Client: A glutamate on one strand of the target sits between two positive side chains of my binder. The target is Peptidase M15A C-terminal domain-containing protein, and the design is a 69-residue minibinder.

Target sequence: MTIKSYYLLTDSRKQLSKNFIVNEFACHDGTLTVKIDSDLVTYLQKIRDYFGKPIIITSAYRTVVYNRKINGATYSKHTTGQAADFYIKGVNLLLVAQYAEKLGILGIGYYPTDKFVHIDTRKYKSYWKHLNRKNNEVYSFND

Starting binder: MKKFKLTPEEERELRKKIKELPPDIDLDEAFKPGKDLEIFGPVKERLRERYGEEFTSENLKNLVKRLRQ

How do they meet?

Consultant: Every structure and outcome here is a computational prediction, and real binding may differ. That glutamate, Glu137, forms salt bridges with binder Lys44 and Arg48 and hydrogen bonds with binder Ser57. The binder loop from Pro33 to Leu37 lies against target residues including Ala73, Tyr75, Arg122, Ser126 and Asn135. The binder's third helix also reaches target Lys77, Tyr124 and Tyr139.

Client: What happens with p.Gly34Arg and p.Lys44Glu in the binder?

Consultant: This candidate ranks far worse than the start and has no reliable placement. Gly34 originally hydrogen bonds through its backbone to target Arg122 and Ser126, while Lys44 pairs with Glu137. Both edits could bring like charges together, but their effects cannot be separated.

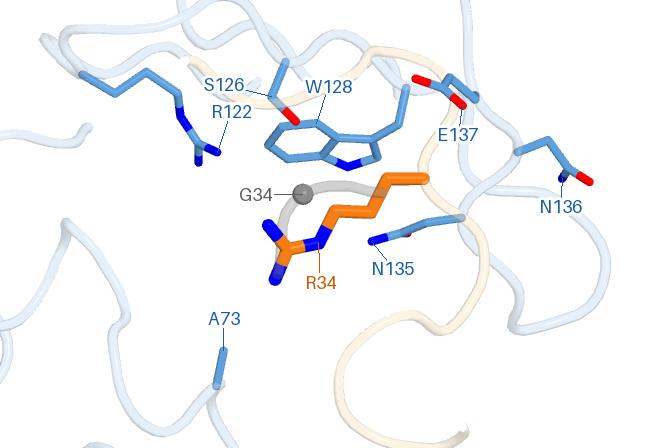
Binder p.Gly34Arg is overlaid on the earlier pose, old side chain gray and new orange, with target residues including Arg122 and Ser126 in blue. The close-ups each come from a single predicted structure, whose polar contacts are dashed; the text follows the consensus of the predictions, so the two can differ.

Client: And p.Glu38Arg with p.Arg48Ala?

Consultant: The pair is expected to reduce affinity sharply, and no dependable pose emerges. In the starting third helix, Glu38 pairs with target Lys77, and Arg48 with Glu137. Reversing one charge and deleting the other plausibly removes both attractions.

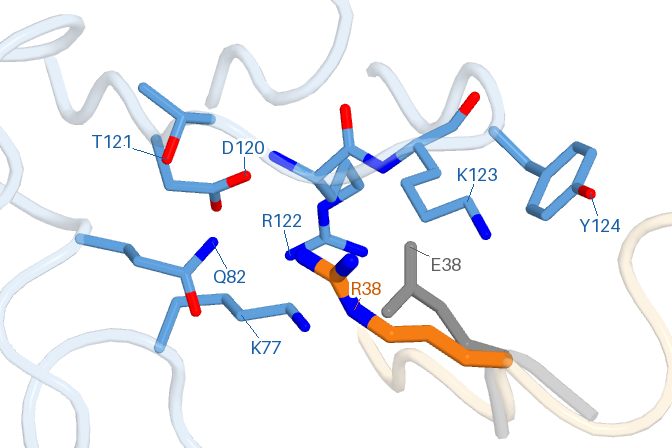
Binder p.Glu38Arg is superimposed on the earlier pose near target Lys77, Arg122, Lys123 and Tyr124.

Client: How about p.Lys35Ile with p.Ile39Lys?

Consultant: The modelled interface improves, and both edits enter the running best. In the loop, Lys35 rests against target Ala73, whereas Ile35 also reaches Tyr75, a patch that seems suited to a branched hydrophobic group. Helical position 39 has no lasting contact either way. Binder Asp36 gains packing against target Ser126, and Glu38 against Lys123 and Tyr124, while Glu45 loses its packing with Tyr124. Neither edit can take sole credit.

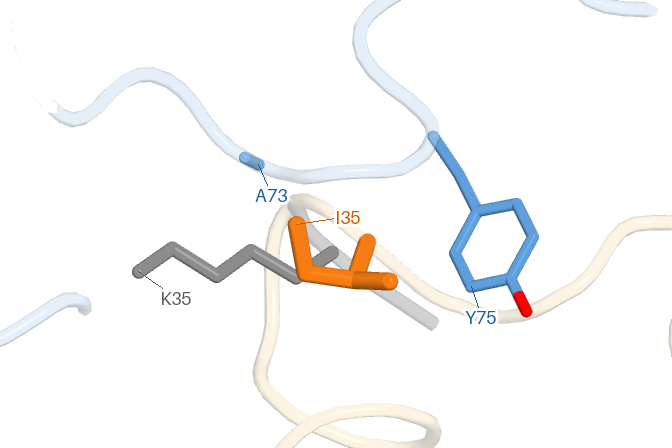
Binder p.Lys35Ile appears with target Ala73 and Tyr75.

Client: What does p.Gly41Val do on that background?

Consultant: It is predicted to bind far worse, with no trustworthy pose. Gly41, in the third helix, only grazes target Tyr124. The helix may pass too close there to accommodate a larger residue comfortably.

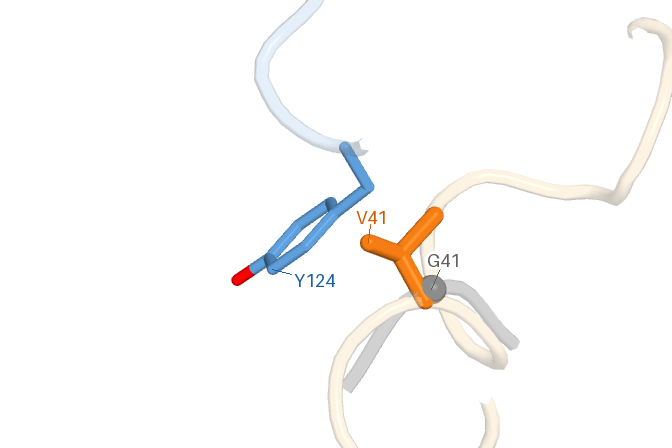
Binder p.Gly41Val is laid onto the earlier pose beside target Tyr124.

Client: What about p.Gly34Ala?

Consultant: It ranks far below the running best, and its placement is uncertain. Just one added methyl group does this, which suggests the loop needs glycine's small size or unusual backbone angles to bond with target Arg122 and Ser126.

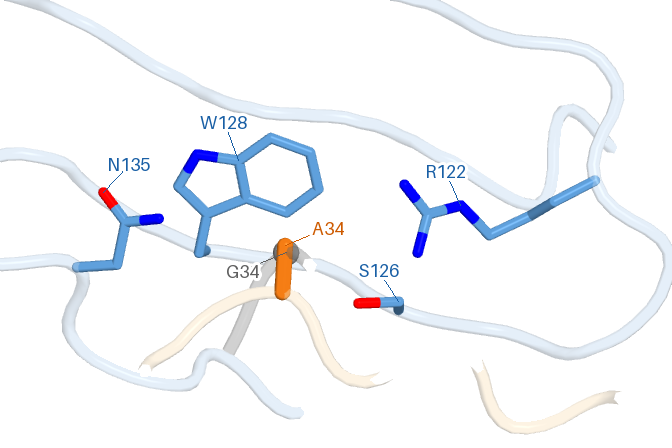
Binder p.Gly34Ala is overlaid on the earlier pose among target Arg122, Ser126, Trp128 and Asn135.

Client: How does p.Ile35Phe fare?

Consultant: It is predicted to diminish binding. Phenylalanine keeps target Ala73 but loses Tyr75. Binder Glu38 now leans on target Lys77, yet the packing that it and Asp36 gained earlier disappears. Shape apparently matters here beyond hydrophobicity, so Ile35 stays.

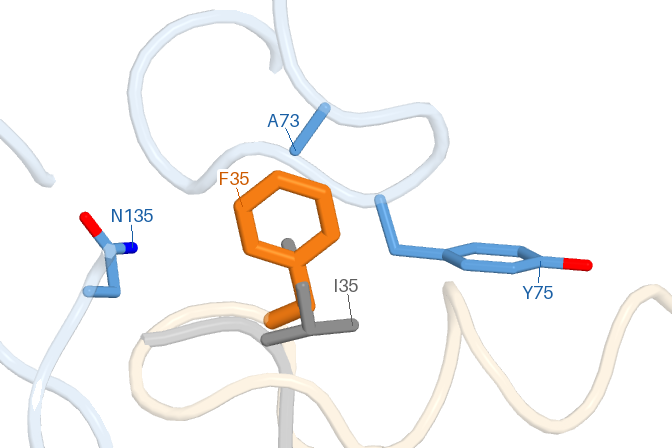
Binder p.Ile35Phe is shown with target Ala73, Tyr75 and Asn135.

Client: And p.Gly52Arg?

Consultant: Predicted binding is much worse, and the binder cannot be placed reliably. Gly52 sits in a loop and only brushes target Tyr139, so contacts explain little. Glycine may permit a turn that arginine disfavors.

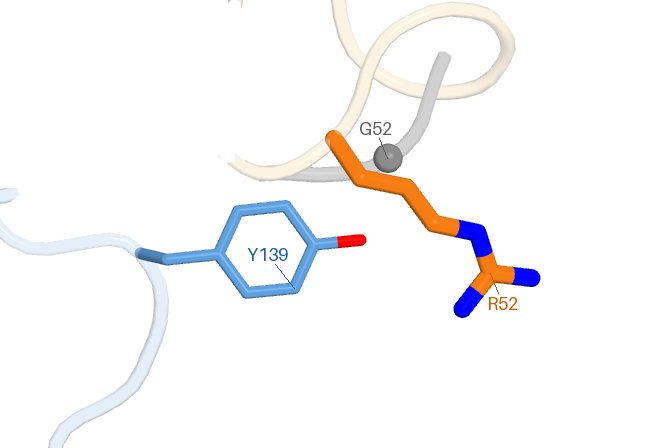
Binder p.Gly52Arg is superimposed on the earlier pose near target Tyr139.

Client: What comes of p.Glu53Ala?

Consultant: That candidate ranks worse. This loop position lies against target Tyr139 before and after, so no lost partner accounts for it. Perhaps alanine covers less of the ring than the longer glutamate.

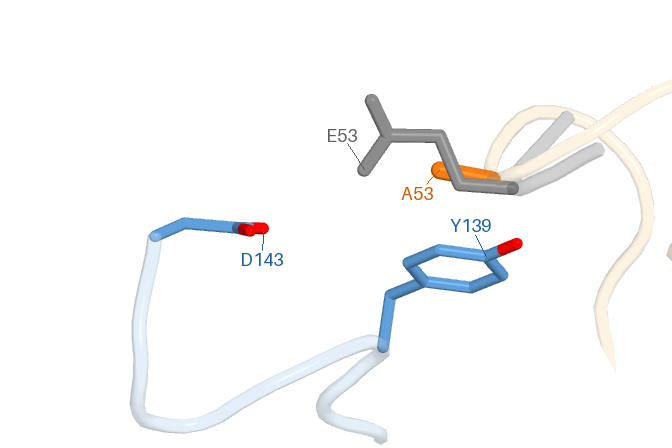
Binder p.Glu53Ala appears beside target Tyr139 and Asp143.

Client: And p.Glu53Arg?

Consultant: It is expected to enhance affinity and joins the running best. Arginine keeps the contact with target Tyr139 and adds a salt bridge to Asp143. Given the alanine result, simply removing the negative charge seems insufficient; the benefit probably comes from a long side chain with a positive tip.

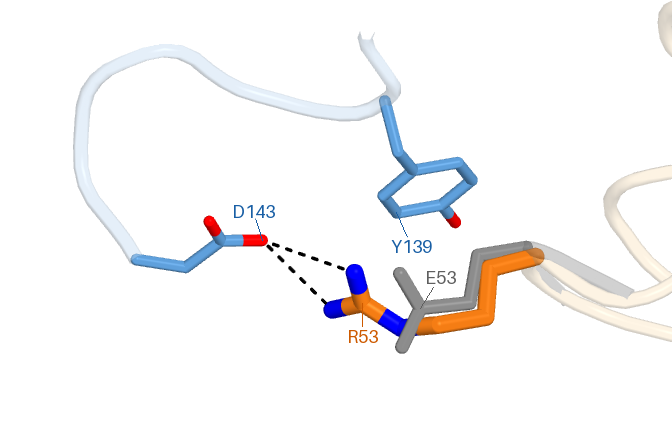
Binder p.Glu53Arg appears beside target Tyr139 and Asp143.

Client: What do p.Gly34Ile and p.Ser57His do together?

Consultant: The modelled interface deteriorates greatly. Ile34 nestles against target Ala73, Trp128 and Asn135 but loses the backbone bond to Ser126. Binder Pro33 switches its backbone bonding from Asn135 to Arg122 and Ser126. His57, in the fourth helix, keeps the backbone bond to target Glu137 and also reaches Ser126. Meanwhile, binder Asp36 loses its hydrogen bond and Lys44 its salt bridge. The new contacts seem to cost a better arrangement, though neither edit is isolated.

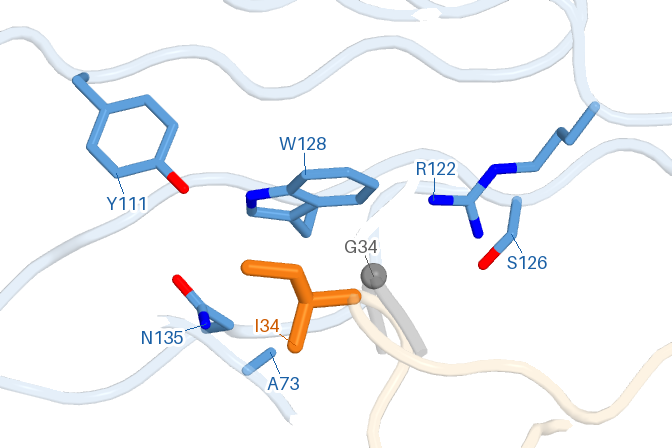
Binder p.Gly34Ile is shown among target Ala73, Arg122, Ser126, Trp128 and Asn135.

Client: How does p.Gly41Leu compare?

Consultant: It ranks far worse. Leucine packs against target Tyr124, which glycine only skims, and binder Glu45 joins it. However, Glu38 loses that ring and Asp36 its packing on target Ser126. As with valine, added bulk probably disturbs how the helix sits.

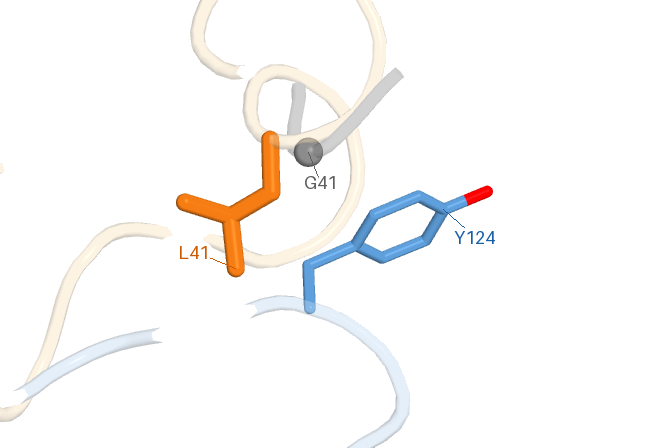
Binder p.Gly41Leu is drawn with target Tyr124.

Client: What about p.Lys44His?

Consultant: A large reduction in affinity is expected. The salt bridge from this helical position to target Glu137 vanishes, and histidine, shorter and mostly neutral, finds no stable partner. The binder loop changes too: Ile35 leaves target Ala73 and Tyr75, and Asp36 trades its Ser126 hydrogen bond for a salt bridge with Lys77. Lysine may help align the whole binder.

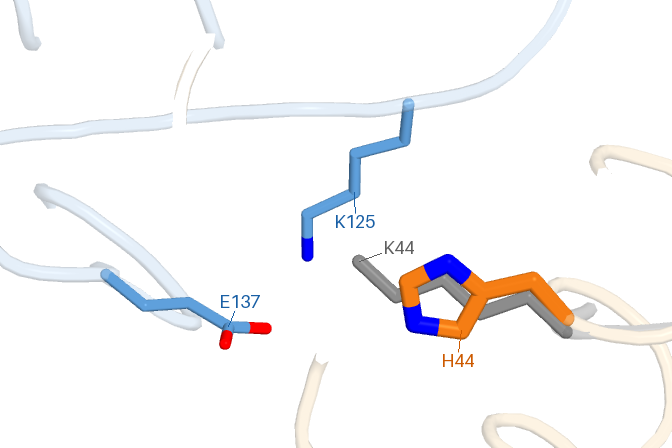
Binder p.Lys44His appears with target Lys125 and Glu137.

Client: And p.Arg48Pro?

Consultant: This is predicted to diminish binding severely, leaving no credible pose. Arg48 pairs with target Glu137 and rests on Tyr139. Proline offers neither the charge nor the reach, and probably distorts the third helix as well.

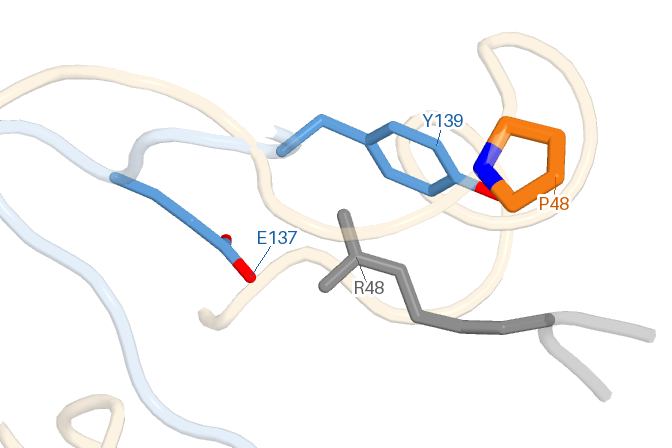
Binder p.Arg48Pro is laid onto the earlier pose near target Glu137 and Tyr139.

Client: What follows from p.Glu45Leu with p.Arg48Tyr?

Consultant: The candidate ranks far worse. Leu45 turns a glancing contact between the helix and target Tyr124 into packing. Tyr48 hydrogen bonds to target Glu137, but arginine's salt bridge and Tyr139 contact are gone, as is the bridge from binder Lys44. Losing that charge pairing is a likely cause, although the edits come together.

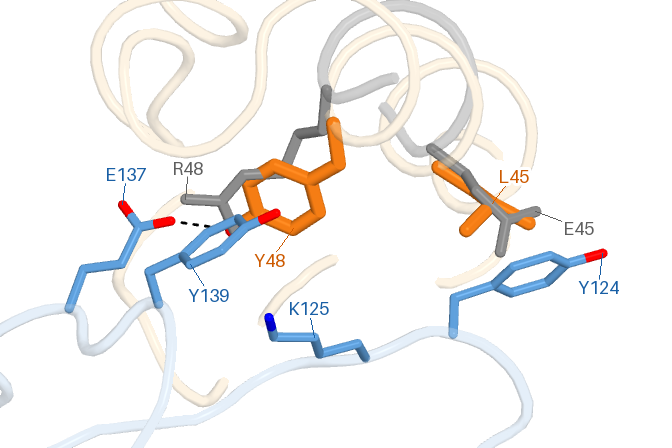
Binder p.Arg48Tyr and p.Glu45Leu are shown with target Tyr124, Lys125, Glu137 and Tyr139.

Client: How about p.Gly41Lys with p.Arg48Gly?

Consultant: It is predicted to bind much worse, and its position is unresolved. Lysine adds bulk beside target Tyr124, while glycine removes the side chain serving Glu137 and Tyr139 and may loosen the helix. Either or both could be responsible.

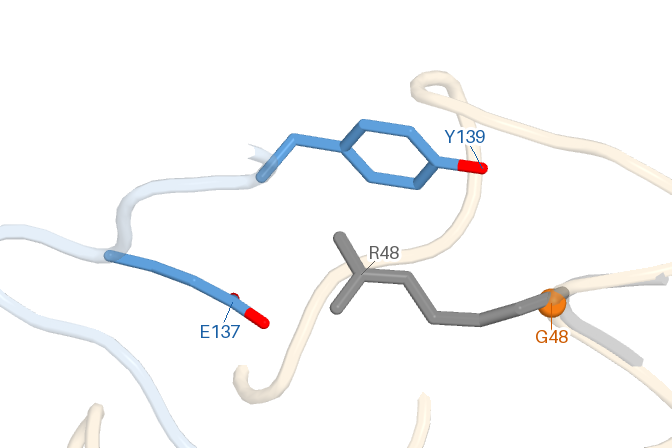
Binder p.Arg48Gly is overlaid on the earlier pose beside target Glu137 and Tyr139.

Client: What does p.Glu38Lys do?

Consultant: It is expected to reduce affinity greatly, with no convincing pose. In the running best, Glu38 pairs with target Lys77 and lies against Lys123 and Tyr124. A lysine facing that positive patch is probably repelled.

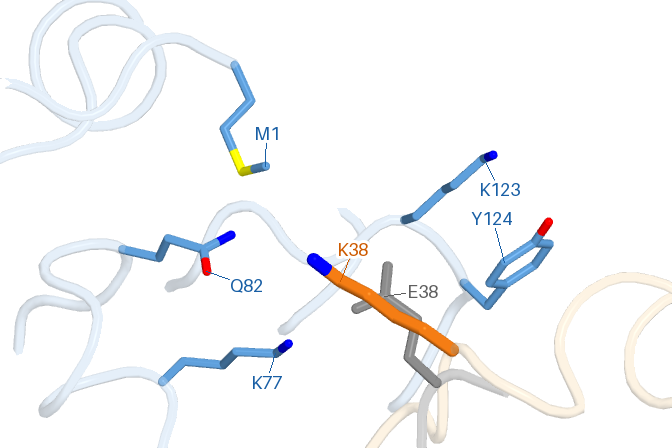
Binder p.Glu38Lys is superimposed on the earlier pose near target Lys77, Lys123 and Tyr124.

Client: And p.Lys3Asp?

Consultant: The ranking is essentially unchanged, so the running best keeps Lys3. Neither residue in this loop near the binder's N-terminus makes a persistent target contact, which may be why the charge reversal matters so little.

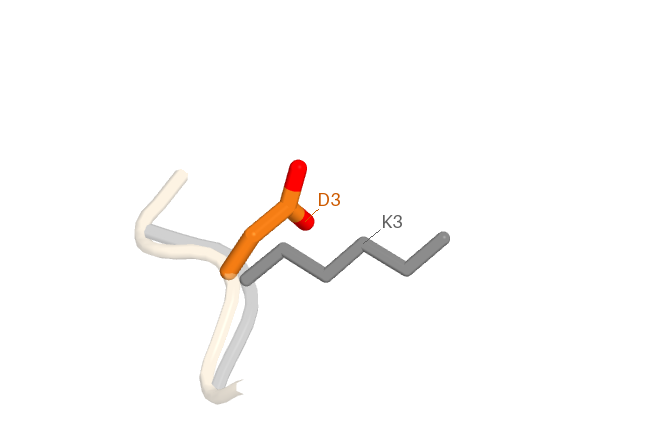
Binder p.Lys3Asp is shown with no target residue near enough to draw.

Client: How does p.Pro33His fare?

Consultant: The modelled interface deteriorates badly. Histidine retains the backbone bond and packing with target Asn135 but loses Asn136 and Glu137. Binder Ile35 loses its packing and Asp36 its hydrogen bond, while Ile25 and Glu29 pick up target Tyr75 and Thr74, respectively. Proline's rigid ring plausibly holds the loop in shape.

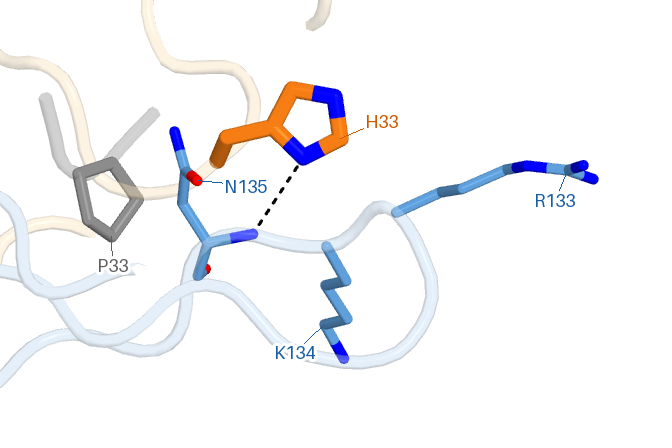
Binder p.Pro33His is shown with the old binder laid onto the new pose, near target Arg133, Lys134 and Asn135.

Client: What about p.Asp36Gln?

Consultant: It ranks worse. Asp36 hydrogen bonds to and packs against target Ser126, whereas glutamine merely brushes Tyr124 and Lys125. Binder Glu38 also loses its contact with Tyr124. The shorter, charged aspartate seems better placed to accept that hydrogen bond from the target.

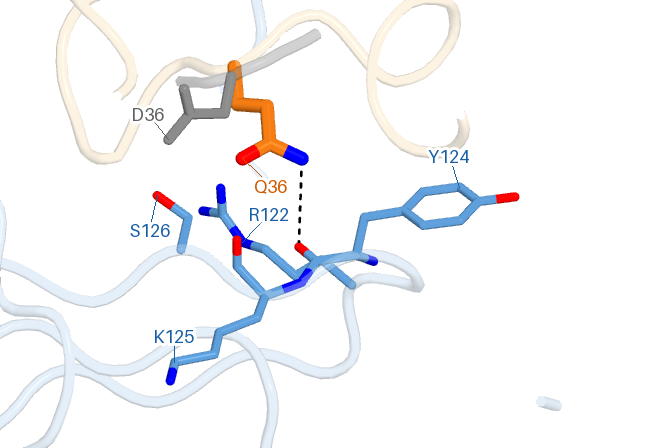
Binder p.Asp36Gln appears with target Arg122, Tyr124, Lys125 and Ser126.

Client: Which design is best overall?

Consultant: The one carrying p.Lys35Ile, p.Ile39Lys and p.Glu53Arg. It ranks far better than the start, and its interface is predicted with confidence.

Final binder: MKKFKLTPEEERELRKKIKELPPDIDLDEAFKPGIDLEKFGPVKERLRERYGREFTSENLKNLVKRLRQ

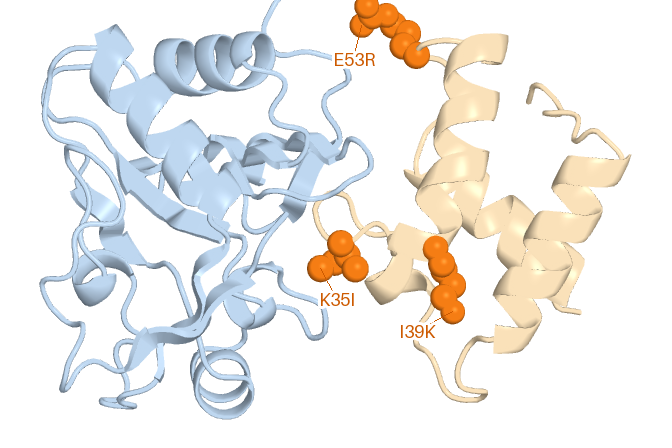
The whole final complex has the target in pale blue and the binder in pale orange, with side chains that differ from the start as orange spheres.

Client: So what does this target want from a binder?

Consultant: The predictions favor a closely fitted loop followed by well-placed charges. In the binder loop, that means rigid Pro33 against target Asn135 to Glu137, Gly34 bonding through its backbone to Arg122 and Ser126, and short, acidic Asp36 at Ser126. Aliphatic Ile35 covers target Ala73 and Tyr75, with Leu37 also on Tyr75.

Further along, they favor acidic Glu38 opposite target Lys77, long positive side chains at binder positions 44 and 48 around Glu137, and Arg53 lying on Tyr139 while reaching Asp143. Binder Pro42 touches target Tyr124 and Ser57 bonds to Glu137, but their preferences, like those of Leu37, are not tested individually.

The predictions argue against replacing binder glycines 34, 41 and 52, putting phenylalanine at 35, trimming 53 to alanine, or removing or reversing the paired charges. An added contact is a poor trade in these models when it displaces the loop's hydrogen bonds or the salt bridges to target Glu137.